Engineer: The surface our antibody Fv covers is a patch of strands and an adjoining loop on a PepSY domain-containing protein from Enterococcaceae.

The target: MNEPLAKEDISFDLNGNIPKLYIKGQEAGVVSMTNHYVTSHIWGEGTNAITFVYLTNDDPKQKVLSIDRITGEVMNQ

The starting Fv: VH: EVQLVQSGPELKKPGASVKVSCKASGYTFTEGFLNWVRQAPGQGLEWMGWINTDTGKTTYADDFKGRFVFSLDTSVSTAYLQISSLKAEDTAVYYCERIGPPHNWGQGTLVTVSS VL: DIQVTQSPSSLSASVGDRVTITCITSTDIKLALNWYQQKPGKVPKLLISGASNLQPGVPSRFSGSGSGTDFTLTISSLQPEDVATYYCLQAYDYPFTFGQGTKVEIK

Here is the predicted structure of the unmutated complex.
Amino acid sequence: MNEPLAKEDISFDLNGNIPKLYIKGQEAGVVSMTNHYVTSHIWGEGTNAITFVYLTNDDPKQKVLSIDRITGEVMNQ
Amino acid sequence: EVQLVQSGPELKKPGASVKVSCKASGYTFTEGFLNWVRQAPGQGLEWMGWINTDTGKTTYADDFKGRFVFSLDTSVSTAYLQISSLKAEDTAVYYCERIGPPHNWGQGTLVTVSS
Amino acid sequence: DIQVTQSPSSLSASVGDRVTITCITSTDIKLALNWYQQKPGKVPKLLISGASNLQPGVPSRFSGSGSGTDFTLTISSLQPEDVATYYCLQAYDYPFTFGQGTKVEIK
């Protein structure tokens, strides 16, 4: 049974040309990353979420992870 | 930037062997996985399996367990597909594919097996 | 093995038309579906990963939707350069499986 990831299990670094994602301290292979931003001022409550499509070091089964960048909440697993 | 350059076309007789190479550049070769994908003439894409370019661990789809062997030479950033005991139905384009970013495909290697 | 049934197998549409292509999987694959484009004589190109994540450089007229077992690729306004065969791939569990492909042509 897979345990859901908590926000402390996840870190990421977007400073380089290639996004880096870490799951429980291990670098994951990022297949794609998107950032979804909607300002709160015009459409009510805003959205700032980052979504990773990623692989782990031990297999390339594709996983999807979304993080609310405002609250730190982990969504989609 | 990221390039996967495969070896040239091969014409073989049934029963022979072939070794297709896939040379990577523009990234750290030992970071990630390479898929091997087959496309028979006029047909769709077929996933053959993957190799972890750091550890050499492999997984093969069932139809490709046996005569198909993935391997690496990390000193030259190159992956290989070896096919032994070639059959006519092995005639296809064979692709290596890096899962990104950036995502990239090799240009494909046509292997033709004919009497 | 997870079966991936892609439809239609081919279609012909006019420039500017909305085109939809579907993939249905035999089991729940959550969001682990990718879409590829292969133009005639070219190597495949990843368009969308994770059901809806557009790859860099892919025109915004392409979009993906769906989760679980039903997935759709949409081209909102077909262009001449979109003539290609499109494939979905489930990357949820081994063996990874492609749909049969959809050939898109301009009429």

Numbering is sequential along each chain. Binder residues carry VH or VL, and the rest are the target's. How do the two meet?

Analyst: Every structure and outcome here is a computed prediction, with no assay behind it. VH Phe33 and VH Trp50 lie against Pro60 in the loop, while VL gathers around Lys61 and Gln62 and reaches the strand at Ser32.

Engineer: Take VL Ala32→Thr with VL Asn53→Gly. The alanine rests on Gln62, and the asparagine hydrogen-bonds to Ser32 and Thr34.

Analyst: Computed binding goes up, and this becomes the parent. The threonine stays on Gln62, while the glycine only grazes Ser32. VL Lys30 gains Val64, VL Leu31 gains Val53, VH Phe33 trades Leu55 for Asp58, and VH Pro101 leaves Val30. This resettling may outweigh the lost hydrogen bonds, but neither replacement can be credited alone.

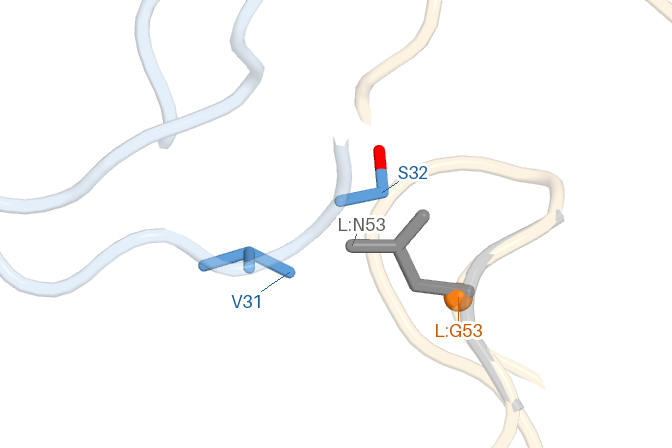
VL Asn53→Gly near Val31 and Ser32, with the old binder laid onto the new pose, the old side chain gray, the new residue orange and the target blue. Each close-up shows one of several predicted models, with close polar atoms joined by dashes; the discussion ignores those that don't recur across predictions.

Engineer: What about VH Pro101→Phe, in CDR-H3? The proline now has no stable contact.

Analyst: It is predicted to strengthen binding and is carried forward. The phenylalanine finds no steady partner either, and VL Tyr94 loses Pro60, so the contacts do not explain the gain.

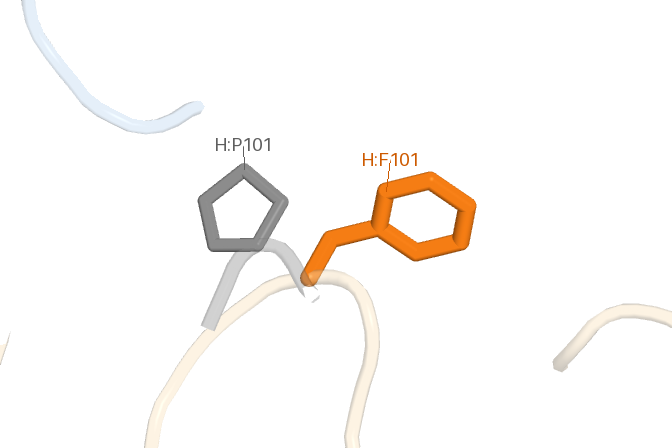
VH Pro101→Phe, with no target residue close enough to draw.

Engineer: And VH His103→Asn, VL Leu33→Tyr and VL Gly53→Arg? The histidine has no lasting contact, the leucine brushes Gln62, and the glycine brushes Ser32.

Analyst: The modelled interface improves, and all three enter the parent. VL Tyr33 hydrogen-bonds to Gln62 through its own backbone. VL Arg53 lies against Ser32 and bonds to the backbone of Val30. VH Asn103 has no regular partner, and VL Leu31 loses Val64. The added hydrogen bonds plausibly help, though the replacements' shares are unknown.

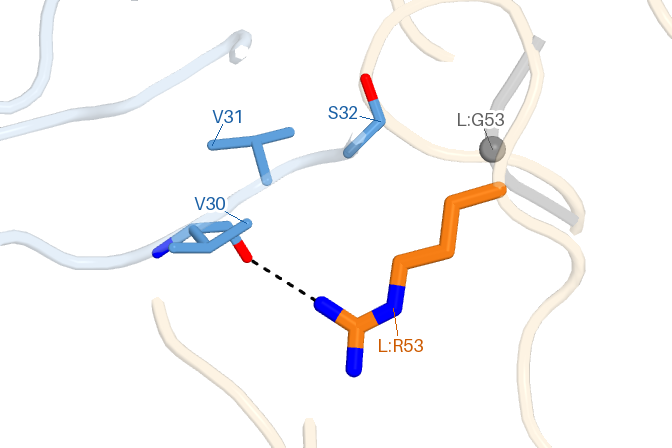
VL Gly53→Arg beside Val30, Val31 and Ser32.

Engineer: How does VH Gly100→Leu fare? That glycine makes no consistent contact.

Analyst: It is predicted to be harmless, with no real gain, so the parent stays. The leucine settles on Val31, while VH Phe101, which touches Val31 in this parent, shifts to Gly29, Val30 and Leu55. One hydrophobic contact may simply substitute for another.

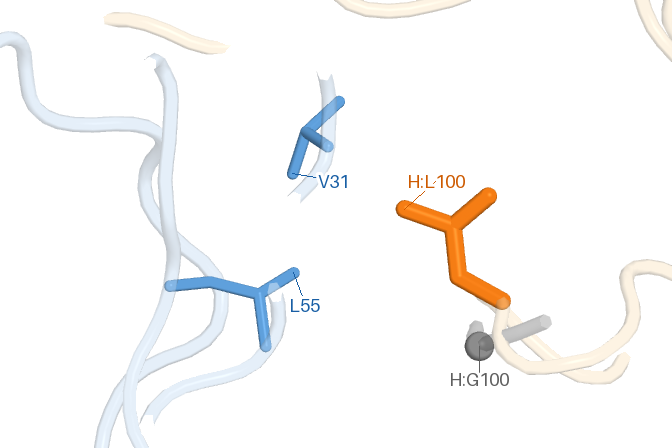
VH Gly100→Leu near Val31 and Leu55.

Engineer: Consider VL Thr32→Leu, VL Asp93→Gln and VL Tyr94→Gln. The threonine touches Gln62, the aspartate forms a salt bridge with Lys61, and the tyrosine lies along Lys61 and hydrogen-bonds to Asp59.

Analyst: This variant is far less likely to bind, by the model, and has no reliable placement. Removing both the charge and the ring beside Lys61 could be responsible, as could crowding by leucine.

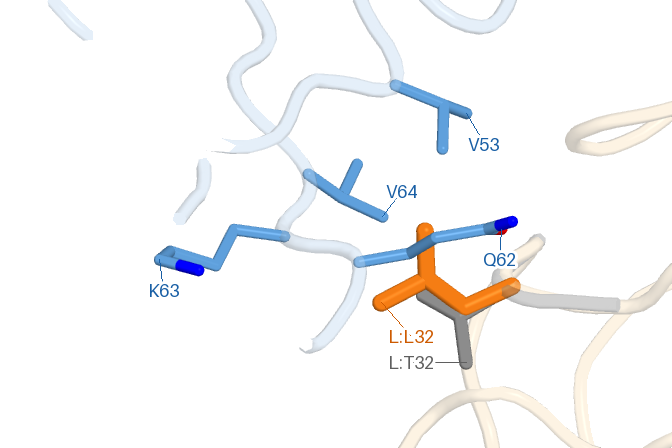
VL Thr32→Leu, laid onto the parent's pose, near Val53, Gln62 and Val64.

Engineer: Suppose VL Thr32→Leu comes with VL Arg53→Ser, changing the threonine on Gln62 and the arginine on Val30 and Ser32.

Analyst: Computed binding drops steeply, again without a trustworthy pose. The shared leucine suggests limited room beside Gln62, but it is not isolated, and serine probably cannot match the arginine's reach.

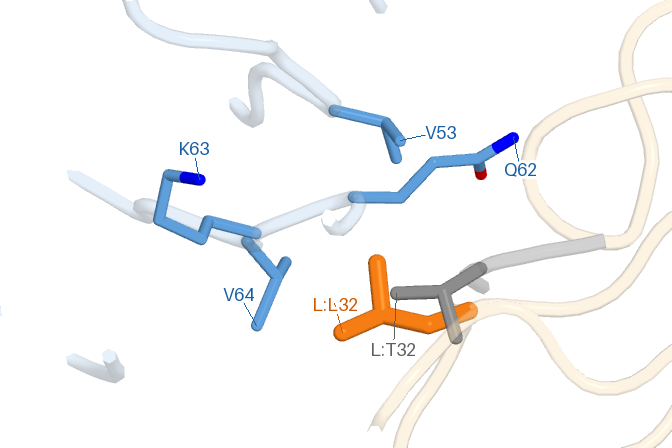
VL Thr32→Leu with Val53, Gln62, Lys63 and Val64.

Engineer: What of VH Phe33→Leu with VL Lys30→Arg? The CDR-H1 ring spans Asn57 through Pro60. The lysine touches Val64 and bonds to the backbone of Gln77.

Analyst: The pair is predicted to weaken binding. Leucine keeps only Asn57 and Pro60. Arginine holds Val64 and bonds to Asn76 instead, and VL Phe96 picks up Pro60. Thinner coverage of the loop is a plausible cause, though this pair cannot establish it.

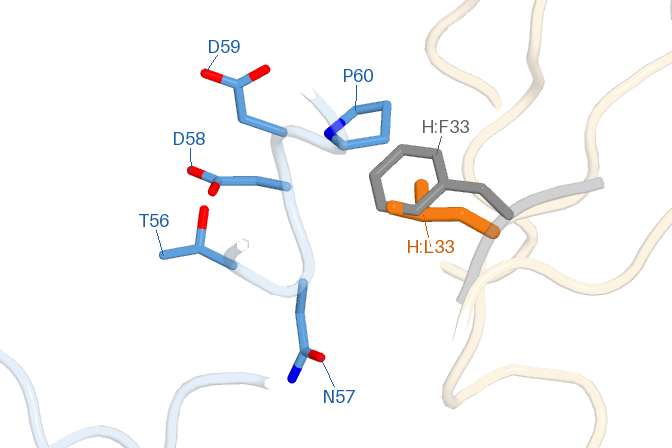
VH Phe33→Leu against the loop from Thr56 to Pro60.

Engineer: And VL Asn34→Tyr alone? The asparagine hydrogen-bonds to Gln62.

Analyst: The modelled interface deteriorates sharply, leaving no dependable pose. A small amide suits a glutamine partner, and a bulky ring probably cannot fit the same space.

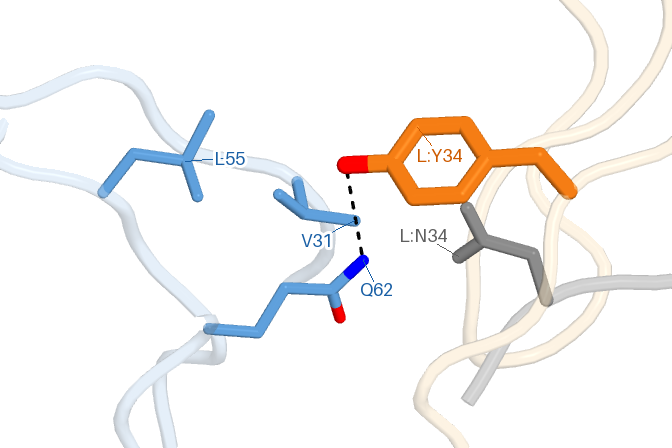
VL Asn34→Tyr near Val31, Leu55 and Gln62.

Engineer: What does VL Lys30→Met do, given the lysine's contacts with Val64 and Gln77?

Analyst: Computed binding is about level, and the parent is kept. Methionine retains Val64 without the bond to Gln77, suggesting that neither that bond nor the positive charge matters much.

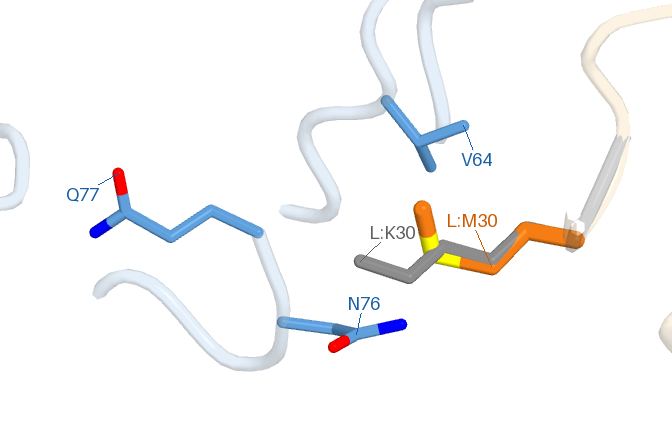
VL Lys30→Met near Val64, Asn76 and Gln77.

Engineer: Take VH Phe33→Leu, VL Gly50→Met and VL Asp93→Glu. The ring covers the loop, the glycine's backbone bonds to Ser32, and the aspartate pairs with Lys61.

Analyst: Together they are predicted to be very harmful, and no convincing complex emerges. Three separate parts of the interface change at once, so the blame cannot be assigned.

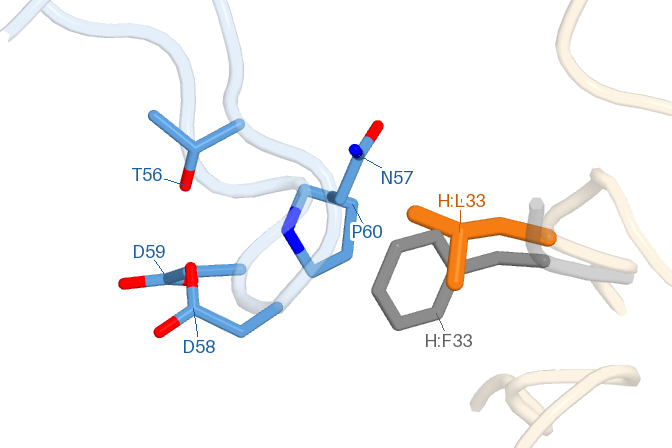
VH Phe33→Leu, laid onto the parent's pose, beside Thr56 through Pro60.

Engineer: How about VH Phe33→Glu, VH Ile99→Lys and VL Phe96→Gln? The first two original residues meet at Pro60, and the third rests against Lys61.

Analyst: The model makes this variant much less likely to bind and cannot place it with confidence. Charged or polar groups replace three hydrophobic side chains, presumably dismantling the packing around the proline ring and the lysine's carbon chain.

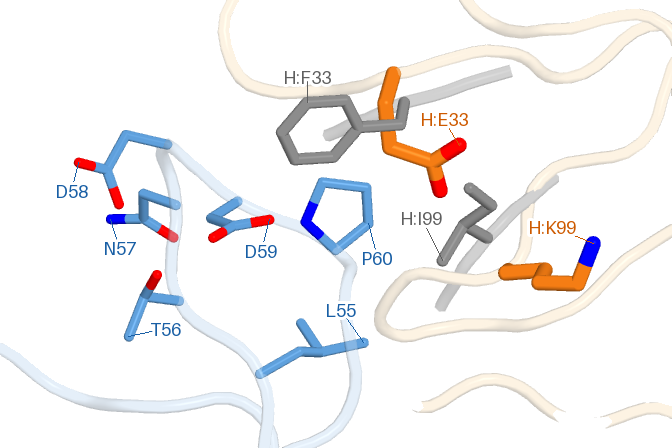
VH Phe33→Glu and VH Ile99→Lys, laid onto the parent's pose, near Leu55 through Pro60.

Engineer: In CDR-L3, what about VL Ala91→Trp with VL Tyr94→Met? The alanine nestles against Gln62, bonding backbone to backbone, and the tyrosine contacts Asp59 and Lys61.

Analyst: Computed binding falls a long way, and the pose is uncertain. Tryptophan may force the paired backbones apart, while methionine lacks the tyrosine's hydroxyl and ring. Either could matter.

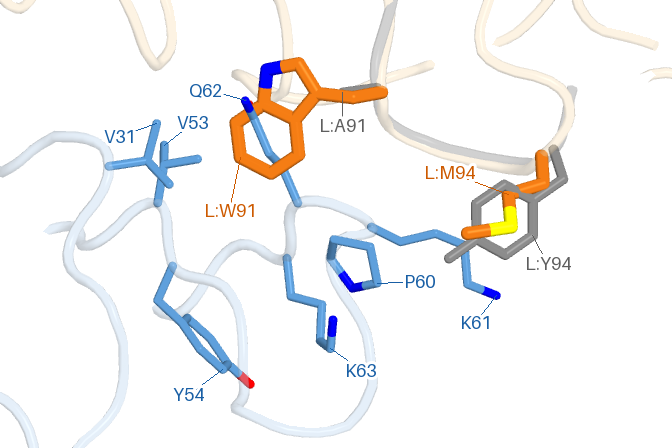
VL Ala91→Trp and VL Tyr94→Met, laid onto the parent's pose, near Pro60, Lys61 and Gln62.

Engineer: And VH Phe33→Tyr, adding a hydroxyl to the ring over Asn57 through Pro60?

Analyst: It is predicted to weaken binding. The tyrosine hydrogen-bonds to the backbone from Thr56 to Asp59 but no longer packs against Asp58, and VH Phe101 moves from Val31 to Ile18. The new bonds may not repay the cost of stripping water from polar groups, though the contacts alone do not settle it.

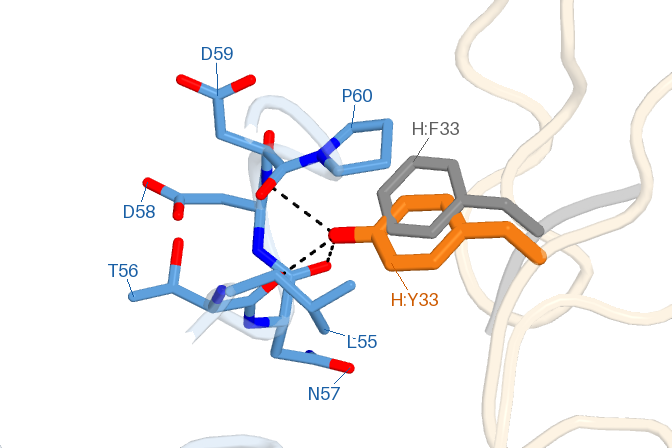
VH Phe33→Tyr beside Leu55 through Pro60.

Engineer: What happens with VL Tyr94→Gln by itself, where the tyrosine meets Asp59 and Lys61?

Analyst: The modelled interface deteriorates severely, with no credible pose. Glutamine can hydrogen-bond too, so the ring's shape and reach probably matter. This replacement could account for the earlier triple containing it, without clearing its companions.

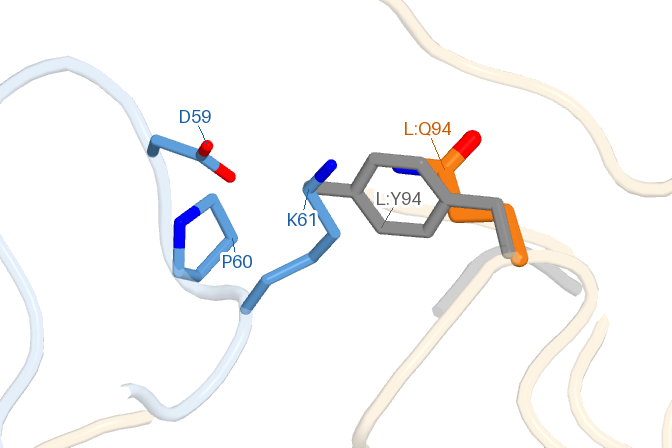
VL Tyr94→Gln, laid onto the parent's pose, near Asp59, Pro60 and Lys61.

Engineer: And VL Lys30→Arg by itself, at the contact with Val64 and Gln77?

Analyst: Predicted binding is essentially unchanged, so the parent stands. Arginine keeps Val64 and drops the bond to Gln77, as methionine does. That points to VH Phe33→Leu as the likely liability in their earlier pairing.

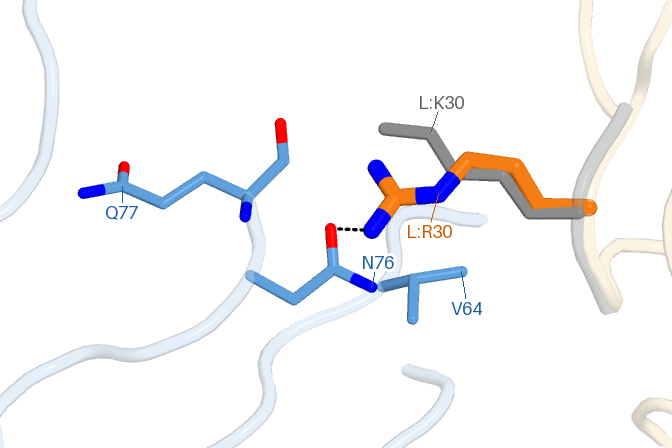
VL Lys30→Arg near Val64, Asn76 and Gln77.

Engineer: Consider VH Phe101→Tyr, VL Leu31→Val and VL Asp93→Glu. The original residues contact Val31, Val53 and Lys61, respectively.

Analyst: Computed binding goes down greatly. The tyrosine has no stable contact, the valine touches Val53 and Val64, and the glutamate scarcely meets Lys61. Keeping the charge does not preserve the salt bridge here. Its loss and that of the Val31 contact may both contribute.

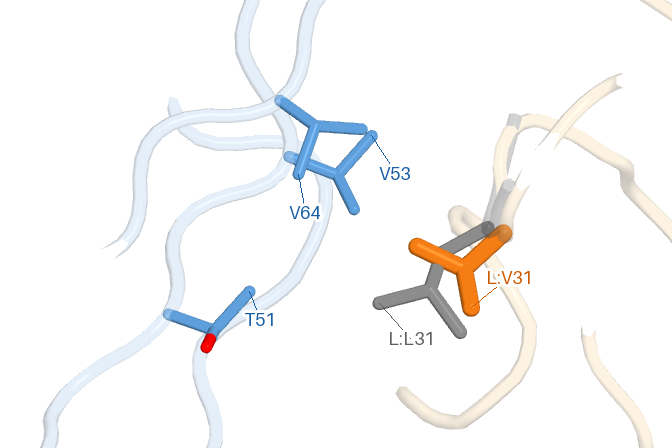
VL Leu31→Val near Thr51, Val53 and Val64.

Engineer: What about VL Gly50→Asn, in CDR-L2? The glycine's backbone hydrogen-bonds to Ser32.

Analyst: It is predicted to be highly harmful, and the binder has no well-defined position. Glycine probably allows a close approach or a backbone shape that a side chain disrupts, which also fits the variant carrying methionine here.

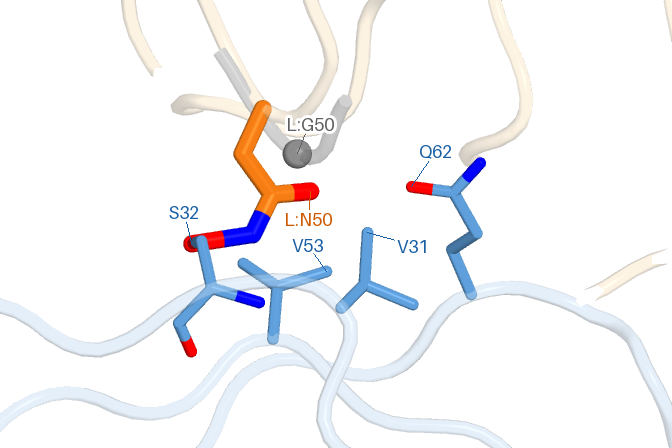
VL Gly50→Asn near Val31, Ser32, Val53 and Gln62.

Engineer: Which design comes out best overall?

Analyst: The one carrying VH Pro101→Phe, VH His103→Asn, VL Ala32→Thr, VL Leu33→Tyr and VL Asn53→Arg, reached by way of glycine. By the model it is far more likely to bind than the start, although confidence in its interface is only moderate.

Its sequence: VH: EVQLVQSGPELKKPGASVKVSCKASGYTFTEGFLNWVRQAPGQGLEWMGWINTDTGKTTYADDFKGRFVFSLDTSVSTAYLQISSLKAEDTAVYYCERIGFPNNWGQGTLVTVSS VL: DIQVTQSPSSLSASVGDRVTITCITSTDIKLTYNWYQQKPGKVPKLLISGASRLQPGVPSRFSGSGSGTDFTLTISSLQPEDVATYYCLQAYDYPFTFGQGTKVEIK

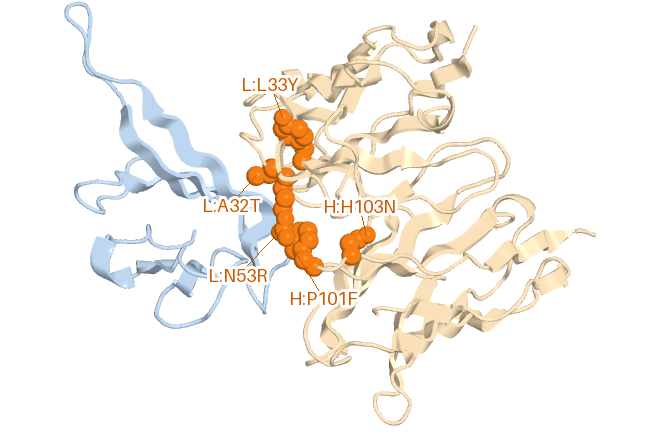
The whole final complex, with the target pale blue, the binder pale orange and side chains that differ from the start as orange spheres.

Engineer: So what does this target want from a binder?

Analyst: The predictions favor a close fit around the loop from Asn57 to Gln62. Pro60 takes hydrophobic neighbors in VH Phe33, VH Trp50 and VH Ile99, with phenylalanine preferred over tyrosine and probably leucine at the first. Lys61 takes the rings of VL Tyr94 and VL Phe96 and the short acid VL Asp93. Gln62 takes the compact VL Thr32, VL Asn34 and VL Ala91. Along the strand, the favored design has VL Gly50 and VL Arg53 at Ser32, and VH Phe101 by Val31.

Single replacements argue most clearly against enlarging VL Asn34 or VL Gly50, or removing the ring of VL Tyr94. Combined ones also caution against charges beside Pro60 and bulk beside Gln62. VL position 30 tolerates other long side chains and VH position 100 accepts leucine, but neither brings a predicted gain.